The target was the ribosomal processing cysteine protease Prp from Leptospira.

Target sequence: MIRVKILRKGEEILGFESVGHASAEQGTKGSNLLCAAVGVLIQSLYLHLRKEGKAGPAEVRDGFLKFKILAGLENDPVVRTSFALVRDGLENLRDQYSSEIELIGE

Starting binder sequence: MSEEERKTLKSAFRFLVTPQYGLLLAARGRGNPNYKPPVPATPEMLKSFAEAAMTDNPEELERKLNEFFKKFSKEFDRDFEKFVKSL

Here is the predicted structure of the unmutated complex.
């Protein structure tokens, strides 16, 4: 199970957290491809926002990524648009792999 | 469009297509032929992208993506020019 949480306060985006791995039920190669797809979505979100100066440094461990939006940028258009793009991708994957992906959003 | 604005737009375009390659990987792994990305990907590109995507480390992913887009720069530049013309 991969759990993705968009950290919010109302409409303000405070950050992002992802925990877990796809199950062995997907098989080694199939499980790796789903994990890779989710991993690229969330890591690309982080990398883009870091390059744009919108996010602080991530906490990274095996199967764990967490980062925060810099203070005062919680309503920034780049932040909102980038999160919307990645959320759409994650929802598409969740709809196809509902036992493997949980989206916990505010 | 200034050259600086063009560089910024190209970086944004890379961010736009990267998640779509991720979705295509998941669709291919599940055998879903119905997913159609707005940017075409050859089997060679998908294999290289899958290899780049096998990391939980954002710094490693960034290096691998830089190598990927450099390797397929002709395809990426072509797709970027099509994107610019569609605006």
């Amino acid at each position: 199970m991969i759990r993705v949480k968009i950290l919010r306060k109302g409409e303000e985006i405070l950050g992002f957290e992802s925990v877990g791995h796809a199950s062995a039920e997907q098989g080694t190669k199939g499980s790796n491809l789903l994990c890779a797809a989710v991993g690229v979505l969330i890591q690309s979100l982080y990398l883009h926002l870091r390059k744009e100066g919108k996010a602080g440094p991530a906490e990274v461990r095996d199967g764990f990524l967490k980062f925060k939006i810099l203070a005062g940028l919680e309503n920034d258009p780049v932040v909102r648009t980038s999160f919307a793009l990645v959320r759409d991708g994650l929802e598409n994957l969740r709809d196809q792999y509902s036992s493997e992906i949980e989206l916990i959003g505010e | 469009m200034s050259e600086e604005e063009r560089k910024t737009l190209k970086s944004a375009f890379r961010f736009l297509v990267t998640p779509q390659y991720g979705l295509l990987l998941a669709a291919r792994g599940r055998g879903n032929p119905n997913y159609k990305p707005p940017v075409p990907a050859t089997p060679e590109m998908l294999k290289s992208f899958a290899e780049a995507a096998m990391t939980d480390n954002p710094e490693e992913l960034e290096r691998k993506l830089n190598e990927f887009f450099k390797k397929f720069s002709k395809e990426f530049d072509r797709d970027f020019e099509k994107f610019v013309k569609s605006l």

All structures and effects on binding below were predicted by a model, and are presumably reasonable estimates, but none was measured.

## Mutant 1: L61V

Binder L61, in helix 3, rested against target V40, Q43 and L47. Shortening it to valine was predicted to impair binding, and the starting design remained the incumbent. The mutant could not be placed reliably on the target. Valine may have been too short to span this largely hydrophobic patch, and it also suits helices less well.

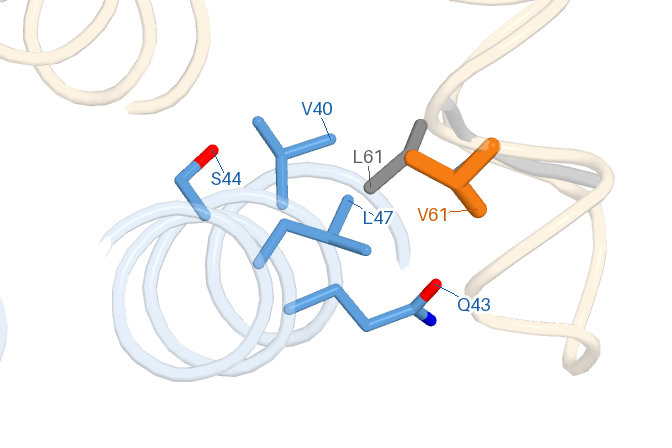
L61V beside target V40, Q43, S44 and L47, with the old side chain in gray, the new one in orange and target residues in blue. The close-ups each come from a single predicted structure, whose polar contacts are dashed; the text counts only contacts that most of the models share.

## Mutant 2: G22A/N57H

Binder G22, in helix 1, only grazed target A37, while the loop residue N57 made a backbone hydrogen bond to target Q43. The modelled interaction became stronger, and both substitutions were carried forward. A22 nestled against target A37, V40 and L41, H57 kept the hydrogen bond, and binder P19, L23 and L25 gained contacts. The added methyl plausibly filled a small hydrophobic gap, although neither substitution was tested alone.

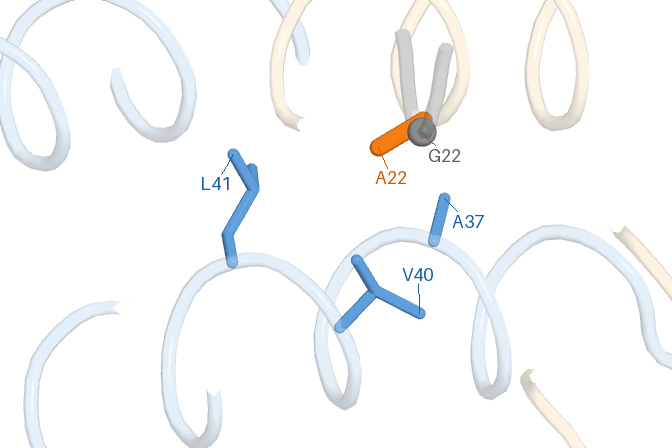
G22A with target A37, V40 and L41.

## Mutant 3: L24A

Binder L24, in helix 1, had no persistent contact with the target. Alanine here was predicted to improve binding greatly, and this mutant became the incumbent. A24 also stayed off the target. Binder A53 gained a contact with target V40, while binder L25, R30 and N32 each lost an interaction. These changes did not explain the gain, which may have come indirectly from how helix 1 settled.

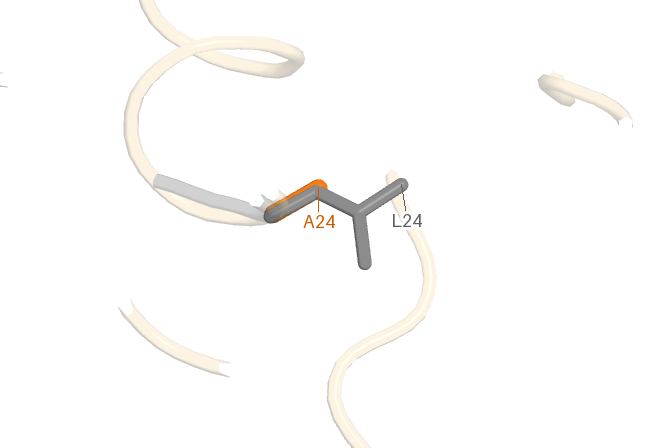
L24A, with no target residue near enough to be drawn.

## Mutant 4: P19V

Binder P19, in helix 1, lay against target L41 and L85. The substitution was expected to help and was retained. V19 met the same leucines, and binder A22 engaged target V40, although binder L23 and A53 lost contacts. Unlike proline, valine has a backbone NH, so it may have steadied the helix while preserving the packing.

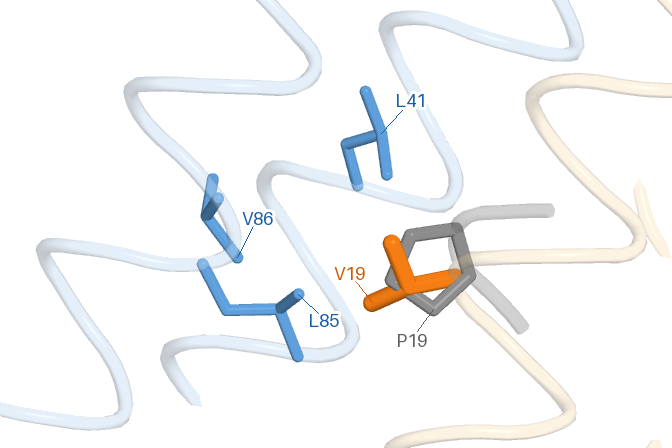
P19V with target L41, L85 and V86.

## Mutant 5: L25A/L61D

Binder L25, in helix 1, brushed target L33, and binder L61 covered target V40, Q43 and L47. The modelled interaction became much weaker, so the incumbent stood. No dependable binding mode emerged. A short, charged aspartate against hydrophobic residues was the likely cause, in keeping with L61V, but L25A may have contributed.

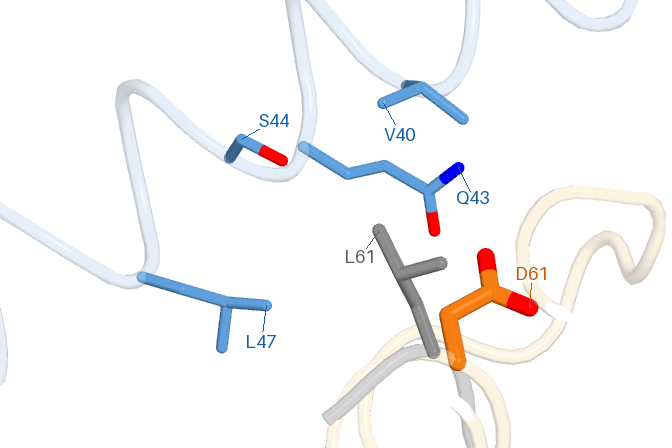
L61D, with the mutant overlaid on the earlier design's pose, beside target V40, Q43, S44 and L47.

## Mutant 6: A22M/R28K

In binder helix 1, A22 sat against target A37, V40 and L41, and R28 made slight contact with target L33. The pair was predicted to impair binding severely and was dropped. The mutant's position on the target was uncertain. Methionine probably overfilled a space suited to a methyl group, though its effect could not be separated from that of R28K.

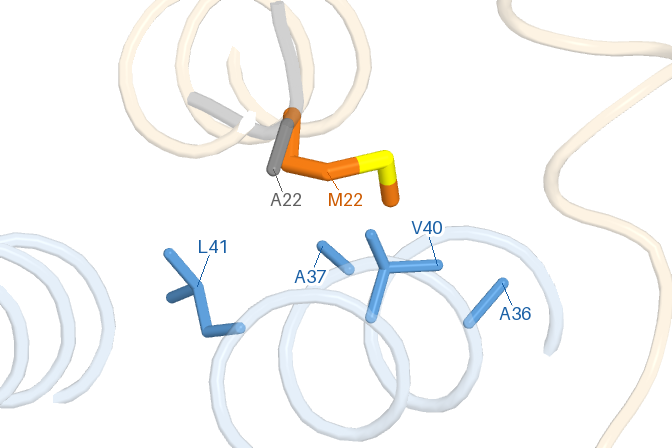
A22M with target A36, A37, V40 and L41.

## Mutant 7: L16R

Binder L16, in helix 1, leaned on target L85. With arginine, the modelled interaction grew stronger, giving a new incumbent. R16 only skimmed L85 and gained no partner, so the contacts offered no explanation. A charged side chain may have better suited a partly exposed position.

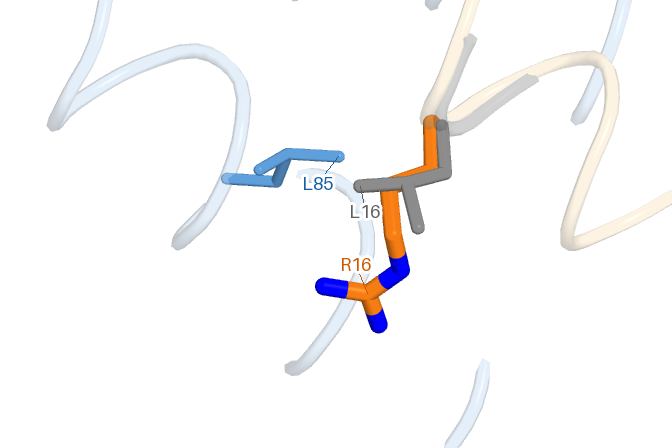
L16R with target L85.

## Mutant 8: L23F/A50E

Binder L23, in helix 1, contacted target G89 and L93, while A50, in helix 2, lay at the fringe of target L33. Together the substitutions were expected to hurt, and neither was kept. F23 retained both partners and E50 pressed against L33, but binder A22 lost target V40. The ring may have displaced helix 1, or the carboxylate may have been poorly placed beside a leucine.

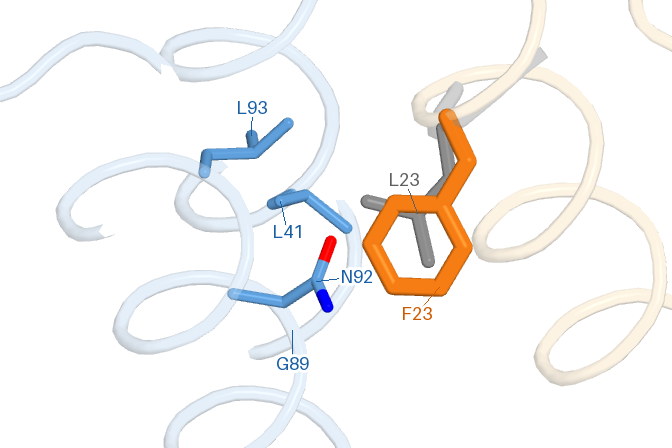
L23F with target L41, G89, N92 and L93.

## Mutant 9: R30K

Binder R30, in helix 1, lay along target Q96 and Y97 and hydrogen-bonded to the Q96 backbone. Predicted binding was essentially unchanged, and the incumbent kept arginine. K30 preserved these interactions and added a backbone hydrogen bond to Y97. Either long, basic side chain apparently served.

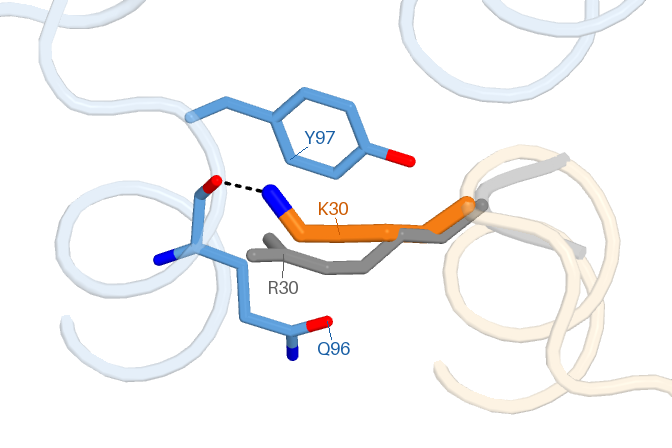
R30K with target Q96 and Y97.

## Mutant 10: D56L

The binder loop residue D56 sat near the like charge of target D62. Leucine was expected neither to help nor to hurt and was not adopted. L56 lightly touched target Q43, while binder H57 and P58 gained contacts with target V60 and Q43, respectively. The repulsion it removed had probably cost little, perhaps because water screened it.

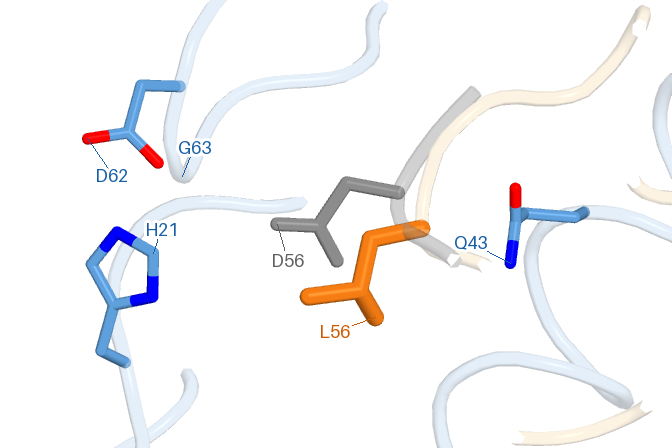
D56L with target H21, Q43, D62 and G63.

## Mutant 11: F15S

Binder F15, in helix 1, lodged among target S44, L45, H48, S82, L85 and V86. Serine made the modelled interaction far weaker and was rejected. S15 kept only a marginal contact with L85. Binder A22 and L61 lost contacts too, and gains at binder L23, A53 and M54 did not compensate. The small polar side chain presumably left a hydrophobic pocket empty.

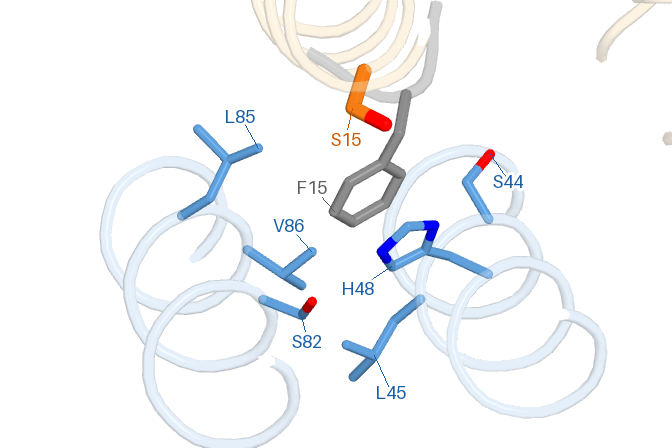
F15S with target S44, L45, H48, S82, L85 and V86.

## Mutant 12: P38A

Binder P38, in a loop, made no lasting contact with the target. Alanine left the modelled interaction about the same, and the incumbent was retained. A38 likewise stayed clear of the target, suggesting that the interface did not depend on proline's rigidity here.

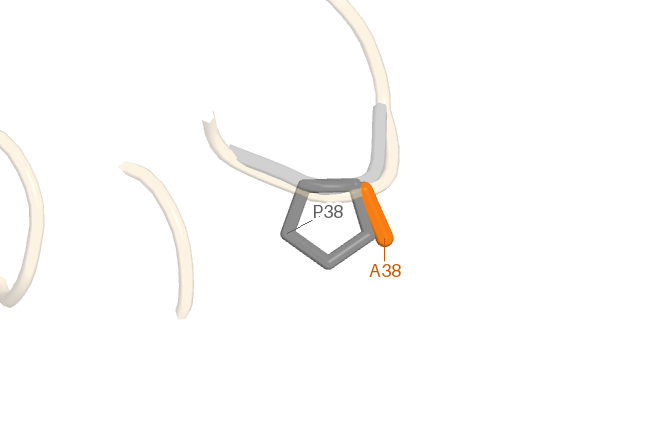
P38A, with no target residue within drawing range.

## Mutant 13: A27L

Binder A27, in helix 1, did not consistently reach the target. Leucine had no appreciable effect on predicted binding and was not carried forward. L27 nevertheless reached target N92, L93 and Q96, and binder A26 met target L34. Extra contact with this partly polar edge was apparently worth little.

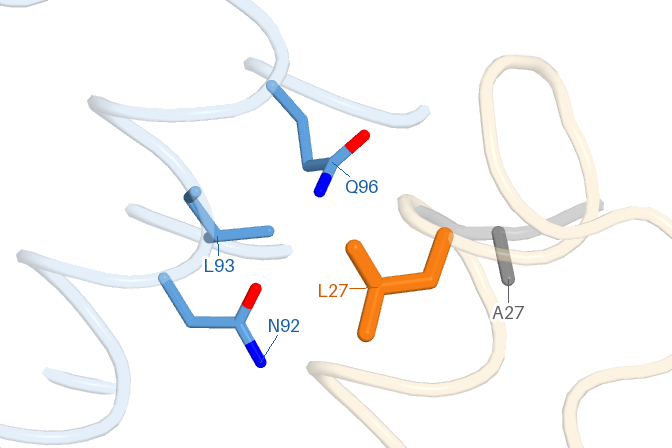
A27L with target N92, L93 and Q96.

## Mutant 14: V19T

Binder V19 rested on target L41 and L85. The modelled interaction was comparable with threonine, so valine stayed. T19 contacted both leucines. The two residues share a branched shape and a backbone NH, which seemed to matter more than a fully nonpolar side chain.

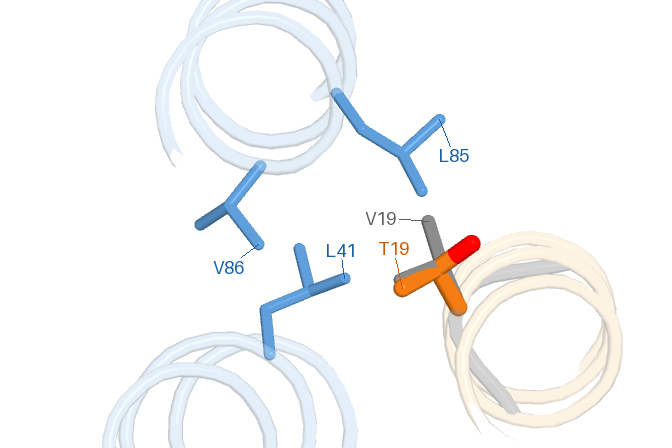
V19T with target L41, L85 and V86.

## Mutant 15: T8R/L61F

Binder T8, in helix 1, had no regular target partner, while binder L61 lay on target V40, Q43 and L47. The pair was predicted to leave binding about level, and the incumbent stood. R8 formed a salt bridge with target E52, and F61 kept all three partners, though binder P58 lost target L47. Both substitutions may have been neutral, or one may have offset the other.

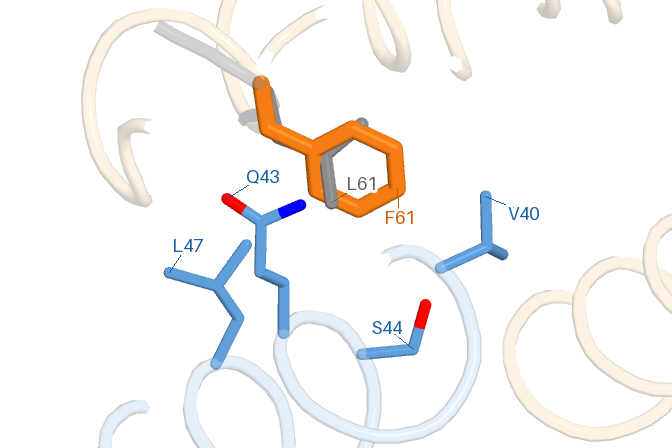
L61F with target V40, Q43, S44 and L47.

## Mutant 16: S11E/L61F

Binder S11, in helix 1, lightly contacted target H48, K51 and E52, and binder L61 again started against target V40, Q43 and L47. This combination was expected to hurt badly and was discarded. E11 formed a salt bridge with K51, and F61 kept the leucine's partners. Since L61F was tolerated alongside T8R, the glutamate was the likelier cause, perhaps through crowding or repulsion from E52. However, T8R could have masked a cost of L61F.

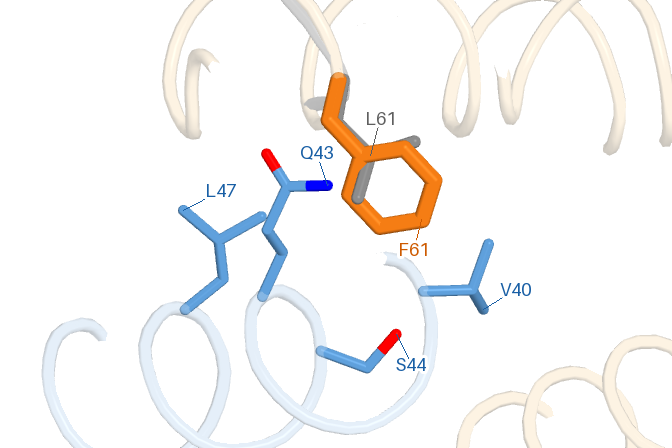
L61F, from the S11E/L61F mutant, with target V40, Q43, S44 and L47.

## Mutant 17: F15L

Binder F15 occupied the pocket formed by target S44, L45, H48, S82, L85 and V86. With leucine, predicted binding hardly moved, and the incumbent kept phenylalanine. L15 reached all of these but L45. Binder V19 and L23 gained contacts, while A22 lost one. Taken with F15S, this suggested a need for hydrophobic bulk, though not necessarily a ring.

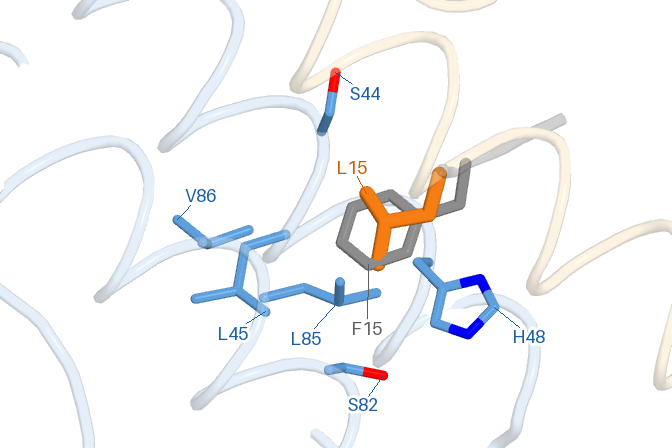
F15L with target S44, L45, H48, S82, L85 and V86.

## Mutant 18: A53E

Binder A53, in helix 2, made glancing contact with target A36 and V40. Glutamate was predicted to impair binding and was not retained. E53 pressed on both residues, while binder A22 lost target L41 and binder F49 lost target V40. The larger, charged side chain probably suited this nonpolar surface poorly and disturbed the packing nearby.

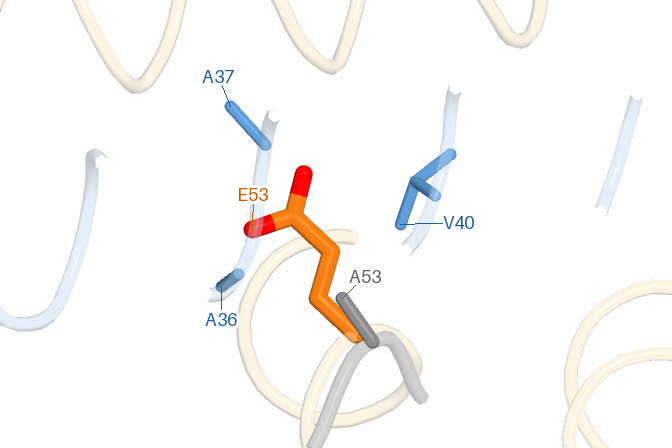
A53E with target A36, A37 and V40.

## Final design and target preferences

The best design was mutant 7, carrying L16R/P19V/G22A/L24A/N57H. It was predicted to bind much more strongly than the starting design, and its interface was modelled with confidence.

Final binder sequence: MSEEERKTLKSAFRFRVTVQYALALAARGRGNPNYKPPVPATPEMLKSFAEAAMTDHPEELERKLNEFFKKFSKEFDRDFEKFVKSL

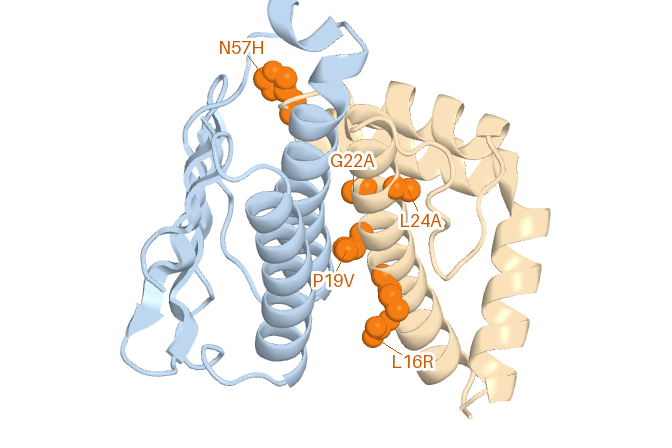
The final complex, with the target in pale blue, the binder in pale orange and side chains that differ from the start as orange spheres.

The predictions favored a mostly hydrophobic interface with well-matched side-chain sizes. In binder helix 1, position 15 needed a large nonpolar residue, phenylalanine or leucine, for the pocket around target L45, H48, L85 and V86. Valine or threonine suited position 19 against target L41 and L85. The best design placed alanine at 22 against target A37, V40 and L41, and leucine at 23 against target G89 and L93. In helix 3, position 61 favored leucine over target V40, Q43 and L47, with phenylalanine tolerated in one pairing.

Binder F49, M54, P58 and E62 added packing but were never varied. Polar support came from backbone hydrogen bonds of binder T55 and H57 to target Q43 and of binder A26 to target Y97, from a basic residue at 30 beside target Q96, and from a salt bridge between binder E62 and target K51. With little or no direct contact, arginine at 16 and especially alanine at 24 were also favored over leucine.

The predictions argued against serine at 15, valine at 61, proline at 19 and glutamate at 53. Paired substitutions cast less certain doubt on aspartate at 61, larger residues at 22 and 23, and glutamate at 11 and 50. Added contacts or salt bridges at the rim did not in themselves bring a predicted gain.